# A nanobody on an exposed strand of TsaE

The surface that this nanobody covered on TsaE, a bacterial protein of tRNA threonylcarbamoyladenosine biosynthesis, comprised a short β-strand, the long loop leading into it and a neighbouring helical patch. All structures and binding effects described here were predicted by computation, and none was measured.

Target sequence: MFSTVTQNPEATKQVGKNLGQNLSPGSIVALTGELGSGKTTLVQGIGQGLRIESLIKSPSFVIINEYDGPLPLYHFDLYRLNNAEEILCLGYEEYFYEKRGVVVIEWAKKIKDFLPKEYLEINLKIVDLSKRKISGQAHGVRYREVFEEMGRLFCSC

Starting nanobody: QVQLQESGGGLVQAGGSLRLSCAASGGSGTLTYMAWFRQAPGKAREFAAGINVESGSTDYEDSVKGRFTISRDNAKNTMYLQMNSLKPEDTAVYYCAAVVVTPIGSGGHVRQKDYWGKGTQVTVSS

Structure prediction before any mutation:
């Protein structure tokens, strides 16, 4: 539905920023892609688009990062998740359905059966040393307008 | 529930000094990082100074380097910002921020969350 190639990490962050500017309370964004594909760079961009003015650095690995702001960002990094059922013990339903922030999930394939019917899927692929391919699919009507706007901004044609 | 209590703001003439304090209390988890942010009228909130709780390593926004000094008393969970050679452009609401990690679920996982104070007004008159 949406696809673009970015030339460097700053361009990837800009895609994230424009995406974040188009998200609303309760949005669920699922990121997929191999290590080094730019998922975390995209998350930093999304945070900027949400006007999260305080992406405070952390010295340790965390599975859930909570960032306060006008529209809070709940960043799940599931790389270290041992099995999908662990998500239940993390209380993910509160973040997905009750807190009304934006949820961004790295390694979302690990919890495929726990994803809602409506979500925004974004895949990142390494093209070469600096270039990344960012592809998106909207699951449900809610996110179609988001991808139509992104298509206008980052037309792959 | 971590609570952040700021103090030390006020009105000061250009060239003067102020010392801000932020006491962290309550809640569970481990405090890992503390920072001061500021928001001038009509502008976005911006980073001013930060300190890593464990290492004591500090970082400063370029416009305050050499004039502001961040420090921390680990025993009191209190962070300070010594502001010297104050300028009218330093006028802002200054916010204390803290980063806390807590265990979540099973399997050794942790959650990180930031907390914010309500802010203290600093006004530098010409």
């Amino acid at each position: 539905m949406f696809s673009t190639v970015t030339q460097n990490p700053e361009a990837t962050k800009q895609v994230g920023k424009n995406l974040g500017q188009n998200l609303s309370p309760g949005s669920i964004v699922a990121l997929t892609g191999e290590l080094g594909s730019g998922k975390t760079t995209l998350v930093q961009g999304i945070g900027q688009g949400l006007r999260i003015e305080s992406l405070i650095k952390s010295p340790s690995f965390v599975i859930i990062n909570e960032y306060d702001g006008p529209l809070p960002l709940y960043h799940f990094d599931l790389y270290r998740l041992n099995n999908a059922e662990e998500i239940l013990c993390l209380g993910y339903e509160e973040y997905f359905y009750e807190k009304r922030g934006v949820v961004v999930i790295e390694w979302a394939k690990k919890i495929k059966d726990f994803l809602p019917k409506e979500y925004l899927e974004i895949n990142l692929k390494i093209v070469d040393l600096s270039k990344r391919k960012i592809s998106g699919q909207a699951h449900g009507v809610r996110y179609r307008e988001v991808f139509e706007e992104m298509g206008r901004l980052f037309c792959s044609c | 529930q971590v609570q952040l209590q700021e103090s030390g703001g006020g009105l000061v003439q250009a060239g003067g000094s102020l010392r801000l304090s932020c006491a962290a209390s309550g809640g569970s988890g481990t405090l890992t990082y503390m920072a001061w942010f500021r928001q001038a009228p009509g502008k976005a909130r911006e980073f001013a100074a930060g300190i890593n709780v464990e290492s004591g390593s500090t970082d400063y926004e370029d416009s305050v380097k050499g004039r502001f000094t961040i420090s921390r008393d680990n025993a009191k969970n209190t962070m300070y910002l010594q502001m010297n050679s104050l300028k009218p452009e330093d006028t802002a609401v200054y916010y204390c921020a803290a980063v806390v990690v807590t265990p979540i679920g099973s399997g050794g996982h942790v959650r990180q969350k930031d907390y914010w104070g309500k802010g203290t007004q600093v006004t530098v008159s010409s």

Numbering runs sequentially along each chain, not by an antibody scheme. At the start, the binder's CDR3 lay alongside the strand, with Val110 and Gln112 forming backbone hydrogen bonds to target Ile63, Ile64 and Glu66. Binder Arg111 and Lys113 made salt bridges to that same glutamate. Binder Tyr33 and Val99 rested on Ile56 in the target's loop, while binder Ile104 and His109 met Leu90 in its helical patch.

## The paired strand and its flanks

In the first trial, methionine in place of Ile104 decreased predicted affinity relative to the parent, meaning the best design so far, here the starting nanobody. Both side chains lay against target Leu90, but binder Phe37 lost its contact with target Ser54. The local packing offered no clear explanation, and isoleucine stayed.

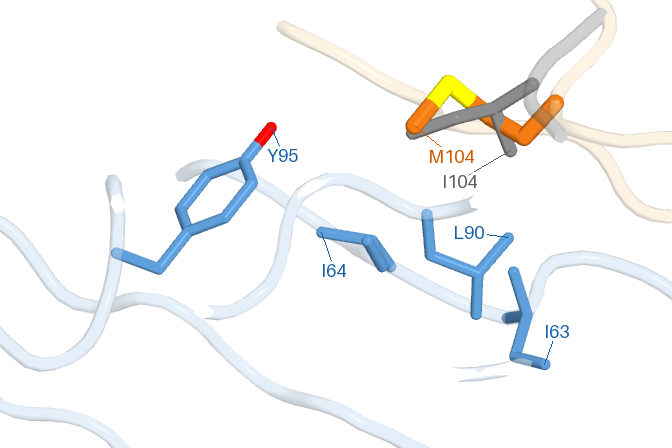
Methionine (orange, new) in place of Ile104 (gray, old), with target Ile63, Ile64, Leu90 and Tyr95 in blue. Throughout, dashed lines are the polar contacts of just the one model drawn; the text counts only contacts that most of the models share.

The variant with glutamine in place of Asp114 outperformed the parent in predicted binding. The aspartate had only skimmed the target, including the acidic Glu66 and Asp68. Glutamine hydrogen-bonded to the backbone of target Ser54 and Ile56 and packed against Ile56 and Tyr67. Binder Phe37 also reached target Ile56, although binder Arg45 lost a backbone hydrogen bond with target Glu53. A longer, neutral side chain able to donate hydrogen bonds probably suited this site better than a carboxylate near other acids. Gln114 was carried forward.

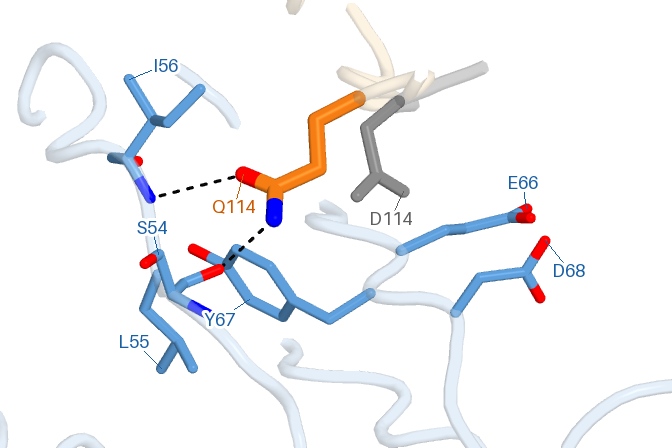
Glutamine in place of Asp114, with target Ser54, Ile56, Glu66, Tyr67 and Asp68.

Histidine in place of Gln112 seemed unfavorable to modelled binding. The backbone pairing with target Ile64 and Glu66 survived, as did contact with Val62, but the hydrogen bond to target Asn65 disappeared and packing shifted from Ser58 to Ile56. The rigid ring presumably could not put a polar atom where the amide had held one, and the parent kept glutamine.

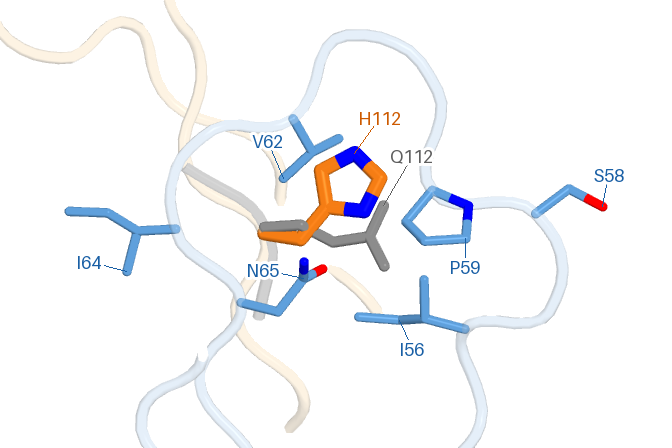
Histidine in place of Gln112, with target Ile56, Ser58, Val62, Ile64 and Asn65.

Putting tyrosine in place of Val110 was predicted to make binding tighter. Like valine, it lay on target Phe61 and Val62 and kept the backbone bond to Ile63, and binder Val101 now touched target Phe61 too. The broad ring may have covered this hydrophobic stretch more fully. This variant became the parent.

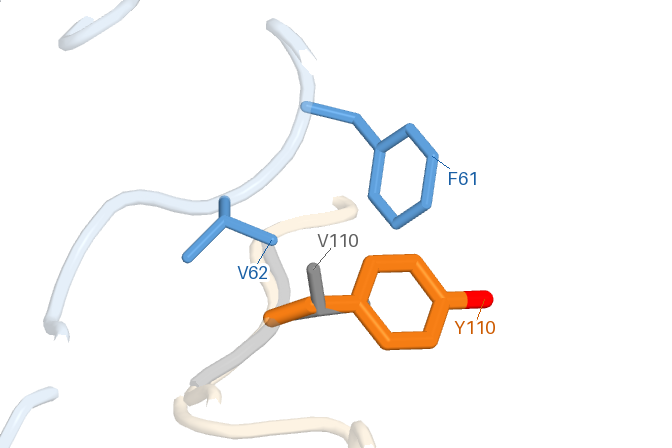
Tyrosine in place of Val110, with target Phe61 and Val62.

With arginine in place of Tyr33, computed affinity fell below the parent's. The CDR1 tyrosine had rested on target Ile56, which arginine hardly reached, and binder Gln114 lost its hydrogen bond to the backbone of target Ser54. A flexible, charged chain was apparently a poor substitute for a ring over an aliphatic residue, and it was dropped.

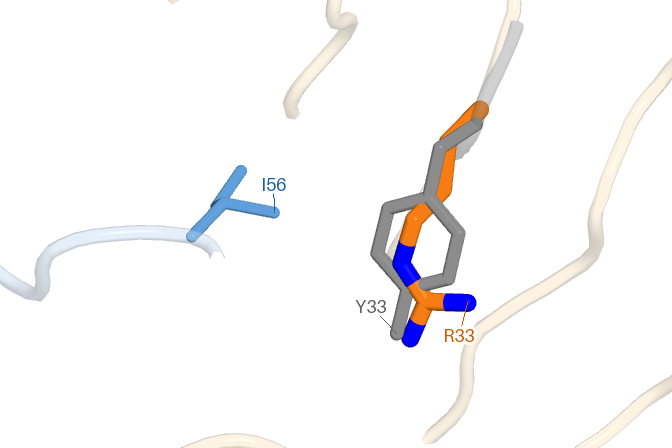
Arginine in place of Tyr33, with target Ile56.

The variant with phenylalanine in place of Tyr110 paralleled the parent in predicted binding. It retained the contact with target Val62 and the backbone bond to Ile63, though it no longer packed against Phe61. The hydroxyl therefore seemed to contribute little, but with nothing gained, tyrosine remained.

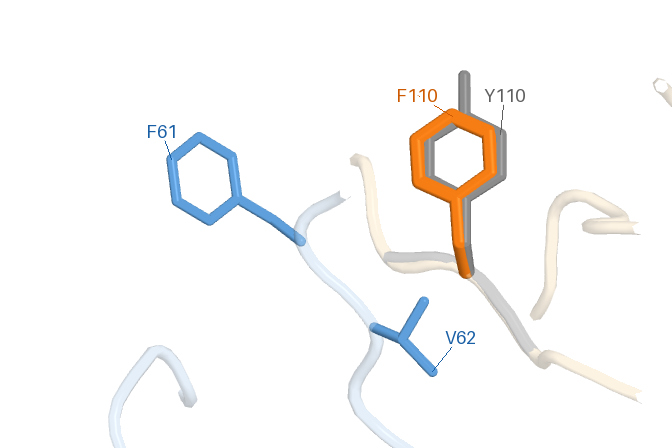
Phenylalanine in place of Tyr110, with target Phe61 and Val62.

## The acidic side of the strand

Isoleucine in place of Arg111, together with phenylalanine in place of Lys113, appeared strongly unfavorable to predicted binding. In the parent, Arg111 lay across target Ile64 and formed a salt bridge with Glu66, while Lys113 now only brushed target Glu66 and Asp68. The variant could not be placed reliably on the target, so its contacts were unknown. Removing positive charge beside these acids was a plausible cause, but the trial did not separate the mutations. Neither was kept.

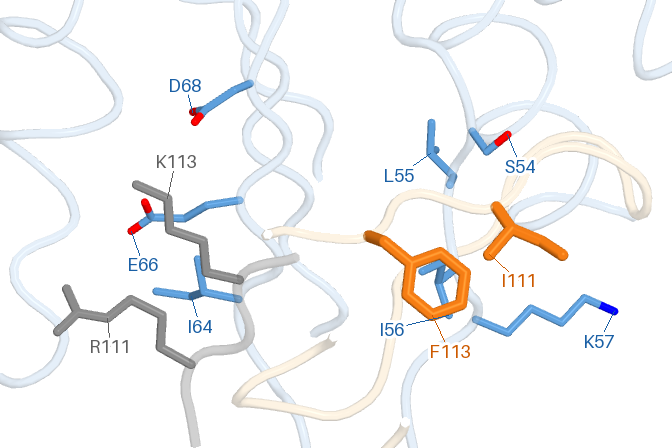
Isoleucine in place of Arg111 and phenylalanine in place of Lys113, laid onto the parent's pose, with target Ile56, Ile64, Glu66 and Asp68.

Introducing only tyrosine in place of Lys113 was expected to make binding much weaker. Again no trustworthy bound arrangement emerged, even with binder Arg111 intact. The lysine's light contacts did not explain so large a loss. Its charge may have attracted target Glu66 and Asp68 without close packing, or the ring may have fitted badly. Lysine stayed.

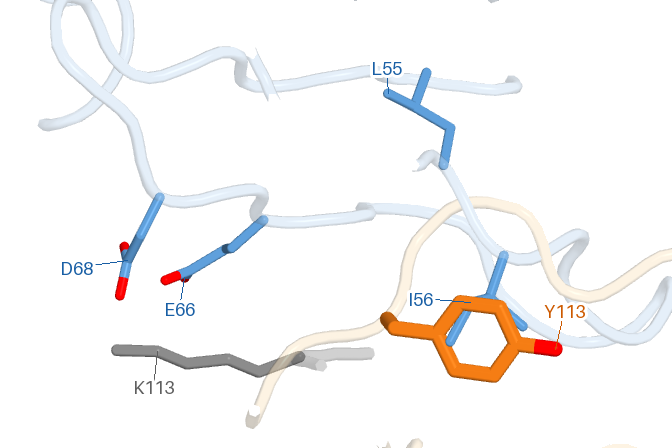
Tyrosine in place of Lys113, laid onto the parent's pose, with target Leu55, Ile56, Glu66 and Asp68.

## The helical patch and the long loop

Predicted affinity was maintained with leucine in place of Ile104. Leucine kept the contact with target Leu90 and extended to Ile64, and binder Lys113 formed a salt bridge with target Glu66. These additions brought no clear advantage, so the parent was unchanged.

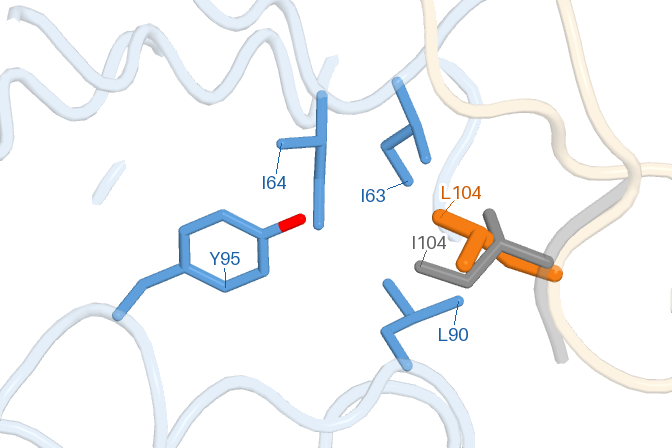
Leucine in place of Ile104, with target Ile63, Ile64, Leu90 and Tyr95.

The variant carrying phenylalanine in place of Ser106 roughly matched the parent in computed binding. Serine had grazed target Cys89, and the ring settled against it. A contact at the margin of the site perhaps buried too little surface to matter, and the mutation was not taken up.

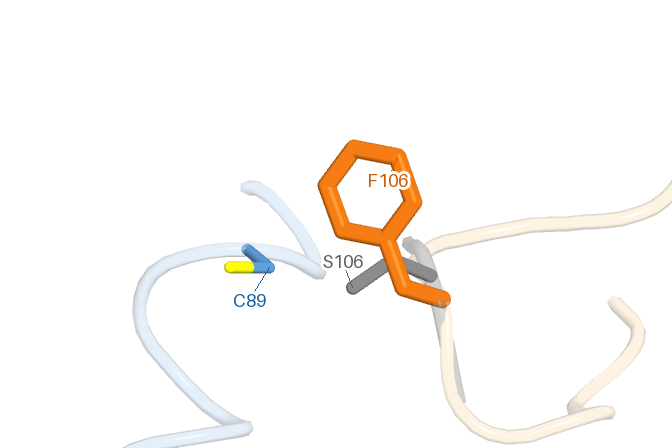
Phenylalanine in place of Ser106, with target Cys89.

Isoleucine in place of Tyr33 looked unfavorable to binding in the prediction. Where tyrosine had covered target Ile56, isoleucine found no lasting contact. Binder Val101 also parted from target Phe61, and binder Gln114 lost its bond to the backbone of target Ser54. Hydrophobicity alone seemed insufficient without the ring's reach, and tyrosine was retained.

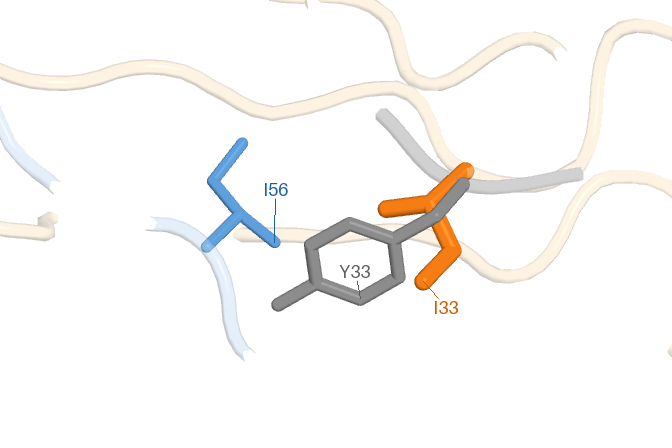
Isoleucine in place of Tyr33, with target Ile56.

Combining threonine in place of Val99 with leucine in place of Ile104 was predicted to tighten binding. Threonine sat on target Ile56 as valine had, leucine added target Ile64 to the Leu90 contact, and binder Tyr110 gained a backbone hydrogen bond with target Phe61. Because leucine alone had been neutral in this same parent, the gain probably depended on threonine, by itself or in concert with leucine. Threonine preserves valine's branched shape and adds a hydroxyl, though no target hydrogen bond to that group appeared. Both mutations entered the parent.

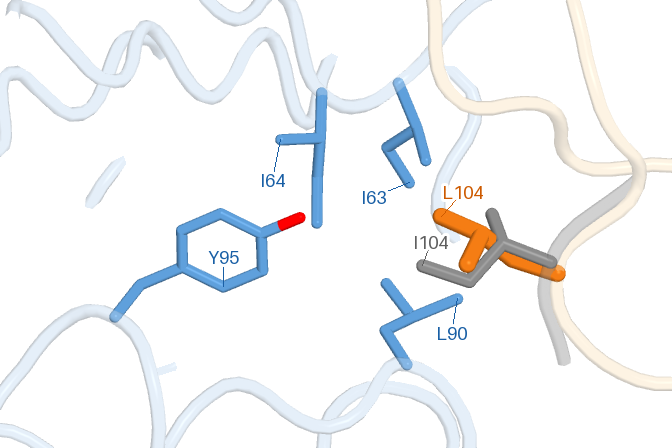
Leucine in place of Ile104 in the double mutant, with target Ile63, Ile64, Leu90 and Tyr95.

After phenylalanine in place of Leu104 and arginine in place of Gln114, modelled affinity decreased sharply. Phenylalanine kept leucine's partners and added target Tyr95, but arginine gave up glutamine's hydrogen bonds and packing. Binder Phe37 moved from target Ser54 and Ile56 to Glu53, and binder Tyr110 lost its backbone bond with target Phe61, although binder Val101 gained target Val62. The disrupted hold on the loop looked the likelier cause, but neither mutation was tested alone. Both were discarded.

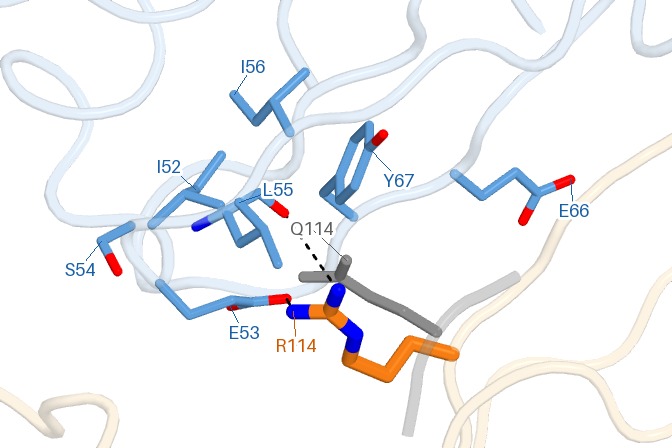
Arginine in place of Gln114, with target Glu53, Ser54, Leu55, Ile56, Glu66 and Tyr67.

The variant with methionine in place of Ala97 underperformed the parent in predicted binding. Neither side chain made more than glancing contact with target Ile56. Elsewhere, binder Thr99 left target Ile56, binder Gln112 left target Ser58, and binder Tyr110 lost its backbone bond with target Phe61. New packing of binder His109 on target Glu86 and a hydrogen bond from binder Gln114 to target Ser54 did not compensate. The extra bulk may have nudged CDR3 out of position, and alanine stayed.

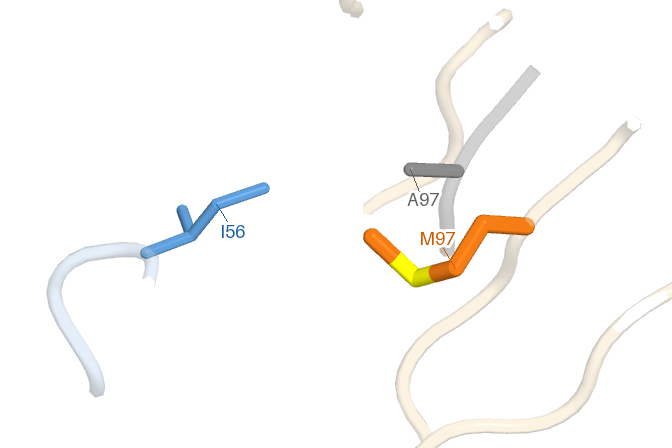
Methionine in place of Ala97, with target Ile56.

Glutamate in place of Tyr33 seemed highly unfavorable to computed binding. It lost the packing against target Ile56 and merely approached Lys57, without a salt bridge. Binder Phe37 and Thr99 also came off target Ile56, and binder Gln112 off target Ser58. A carboxylate, which is costly to bury, probably unsettled the whole cluster around that isoleucine. The parent kept its tyrosine.

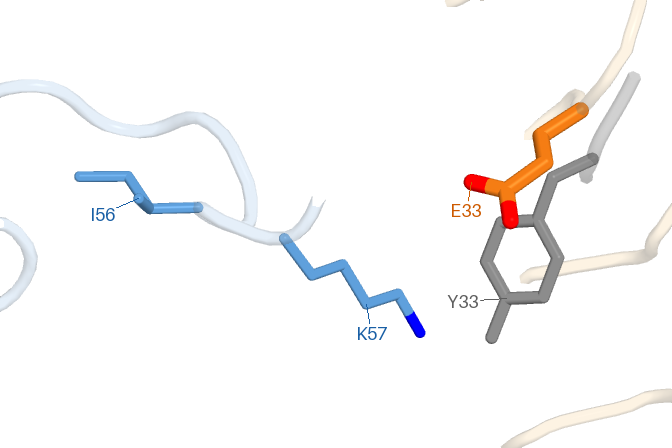
Glutamate in place of Tyr33, with target Ile56 and Lys57.

## CDR3 from the helical patch to the strand

Putting methionine in place of Leu104 was expected to leave binding essentially no different. Methionine held target Leu90 but not Ile64, while binder Trp116 picked up target Glu53. Since methionine had fared worse than isoleucine in the starting design, its effect may have depended on the surrounding sequence. Leucine remained.

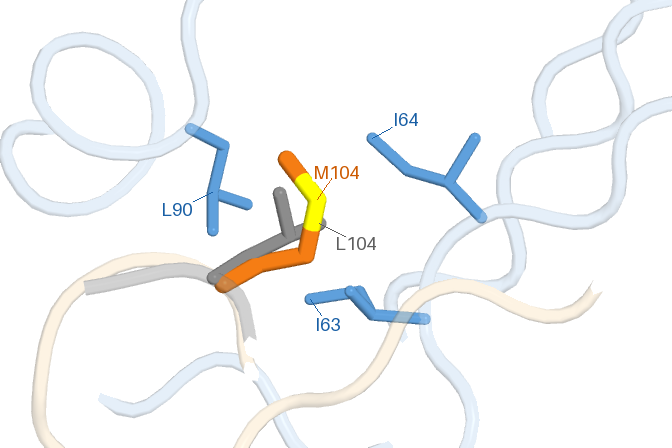
Methionine in place of Leu104, with target Ile63, Ile64 and Leu90.

With alanine in place of Lys113, predicted affinity dropped far below the parent's. The lysine had lain against target Glu66, and without it no dependable complex could be modelled. A small residue had now fared as poorly as an aromatic one, so loss of the long, positive side chain was a better explanation than crowding. The mutation was rejected.

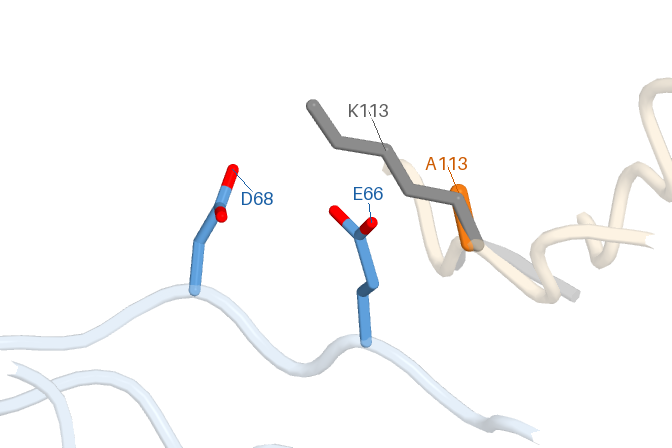
Alanine in place of Lys113, laid onto the parent's pose, with target Glu66 and Asp68.

## The interface as a whole

The best design carried threonine in place of Val99, leucine in place of Ile104, tyrosine in place of Val110 and glutamine in place of Asp114, all in CDR3. It was predicted to bind far better than the starting nanobody, and its interface was modelled with confidence.

Final sequence: QVQLQESGGGLVQAGGSLRLSCAASGGSGTLTYMAWFRQAPGKAREFAAGINVESGSTDYEDSVKGRFTISRDNAKNTMYLQMNSLKPEDTAVYYCAATVVTPLGSGGHYRQKQYWGKGTQVTVSS

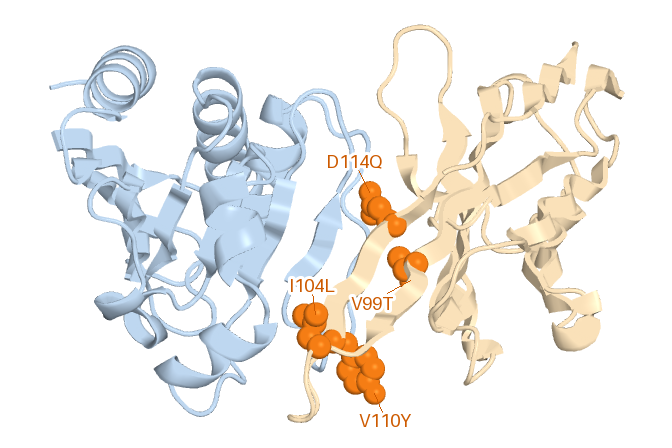
The final complex, with TsaE in pale blue, the nanobody in pale orange and the side chains that differ from the start as orange spheres.

The predictions favored a CDR3 paired backbone to backbone with the target from Phe61 to Glu66. Along that stretch they preferred an aromatic ring at binder position 110, glutamine at 112 to bond with target Asn65, and lysine at 113 beside target Glu66 and Asp68. Binder Arg111 supplied a salt bridge to target Glu66, although it was never varied alone.

At the loop, they favored surrounding target Ile56 with binder Tyr33, Phe37 and Thr99, the last tested only alongside Leu104, while a neutral glutamine at 114 hydrogen-bonded to the target's backbone. The helical patch was less selective, accepting isoleucine or leucine at binder position 104 and giving no reward for a ring at 106. The binder changes to avoid, on these predictions, were removing Lys113, exchanging the Tyr33 ring for a charged or shorter side chain, giving up the amides at 112 and 114, and adding bulk at 97.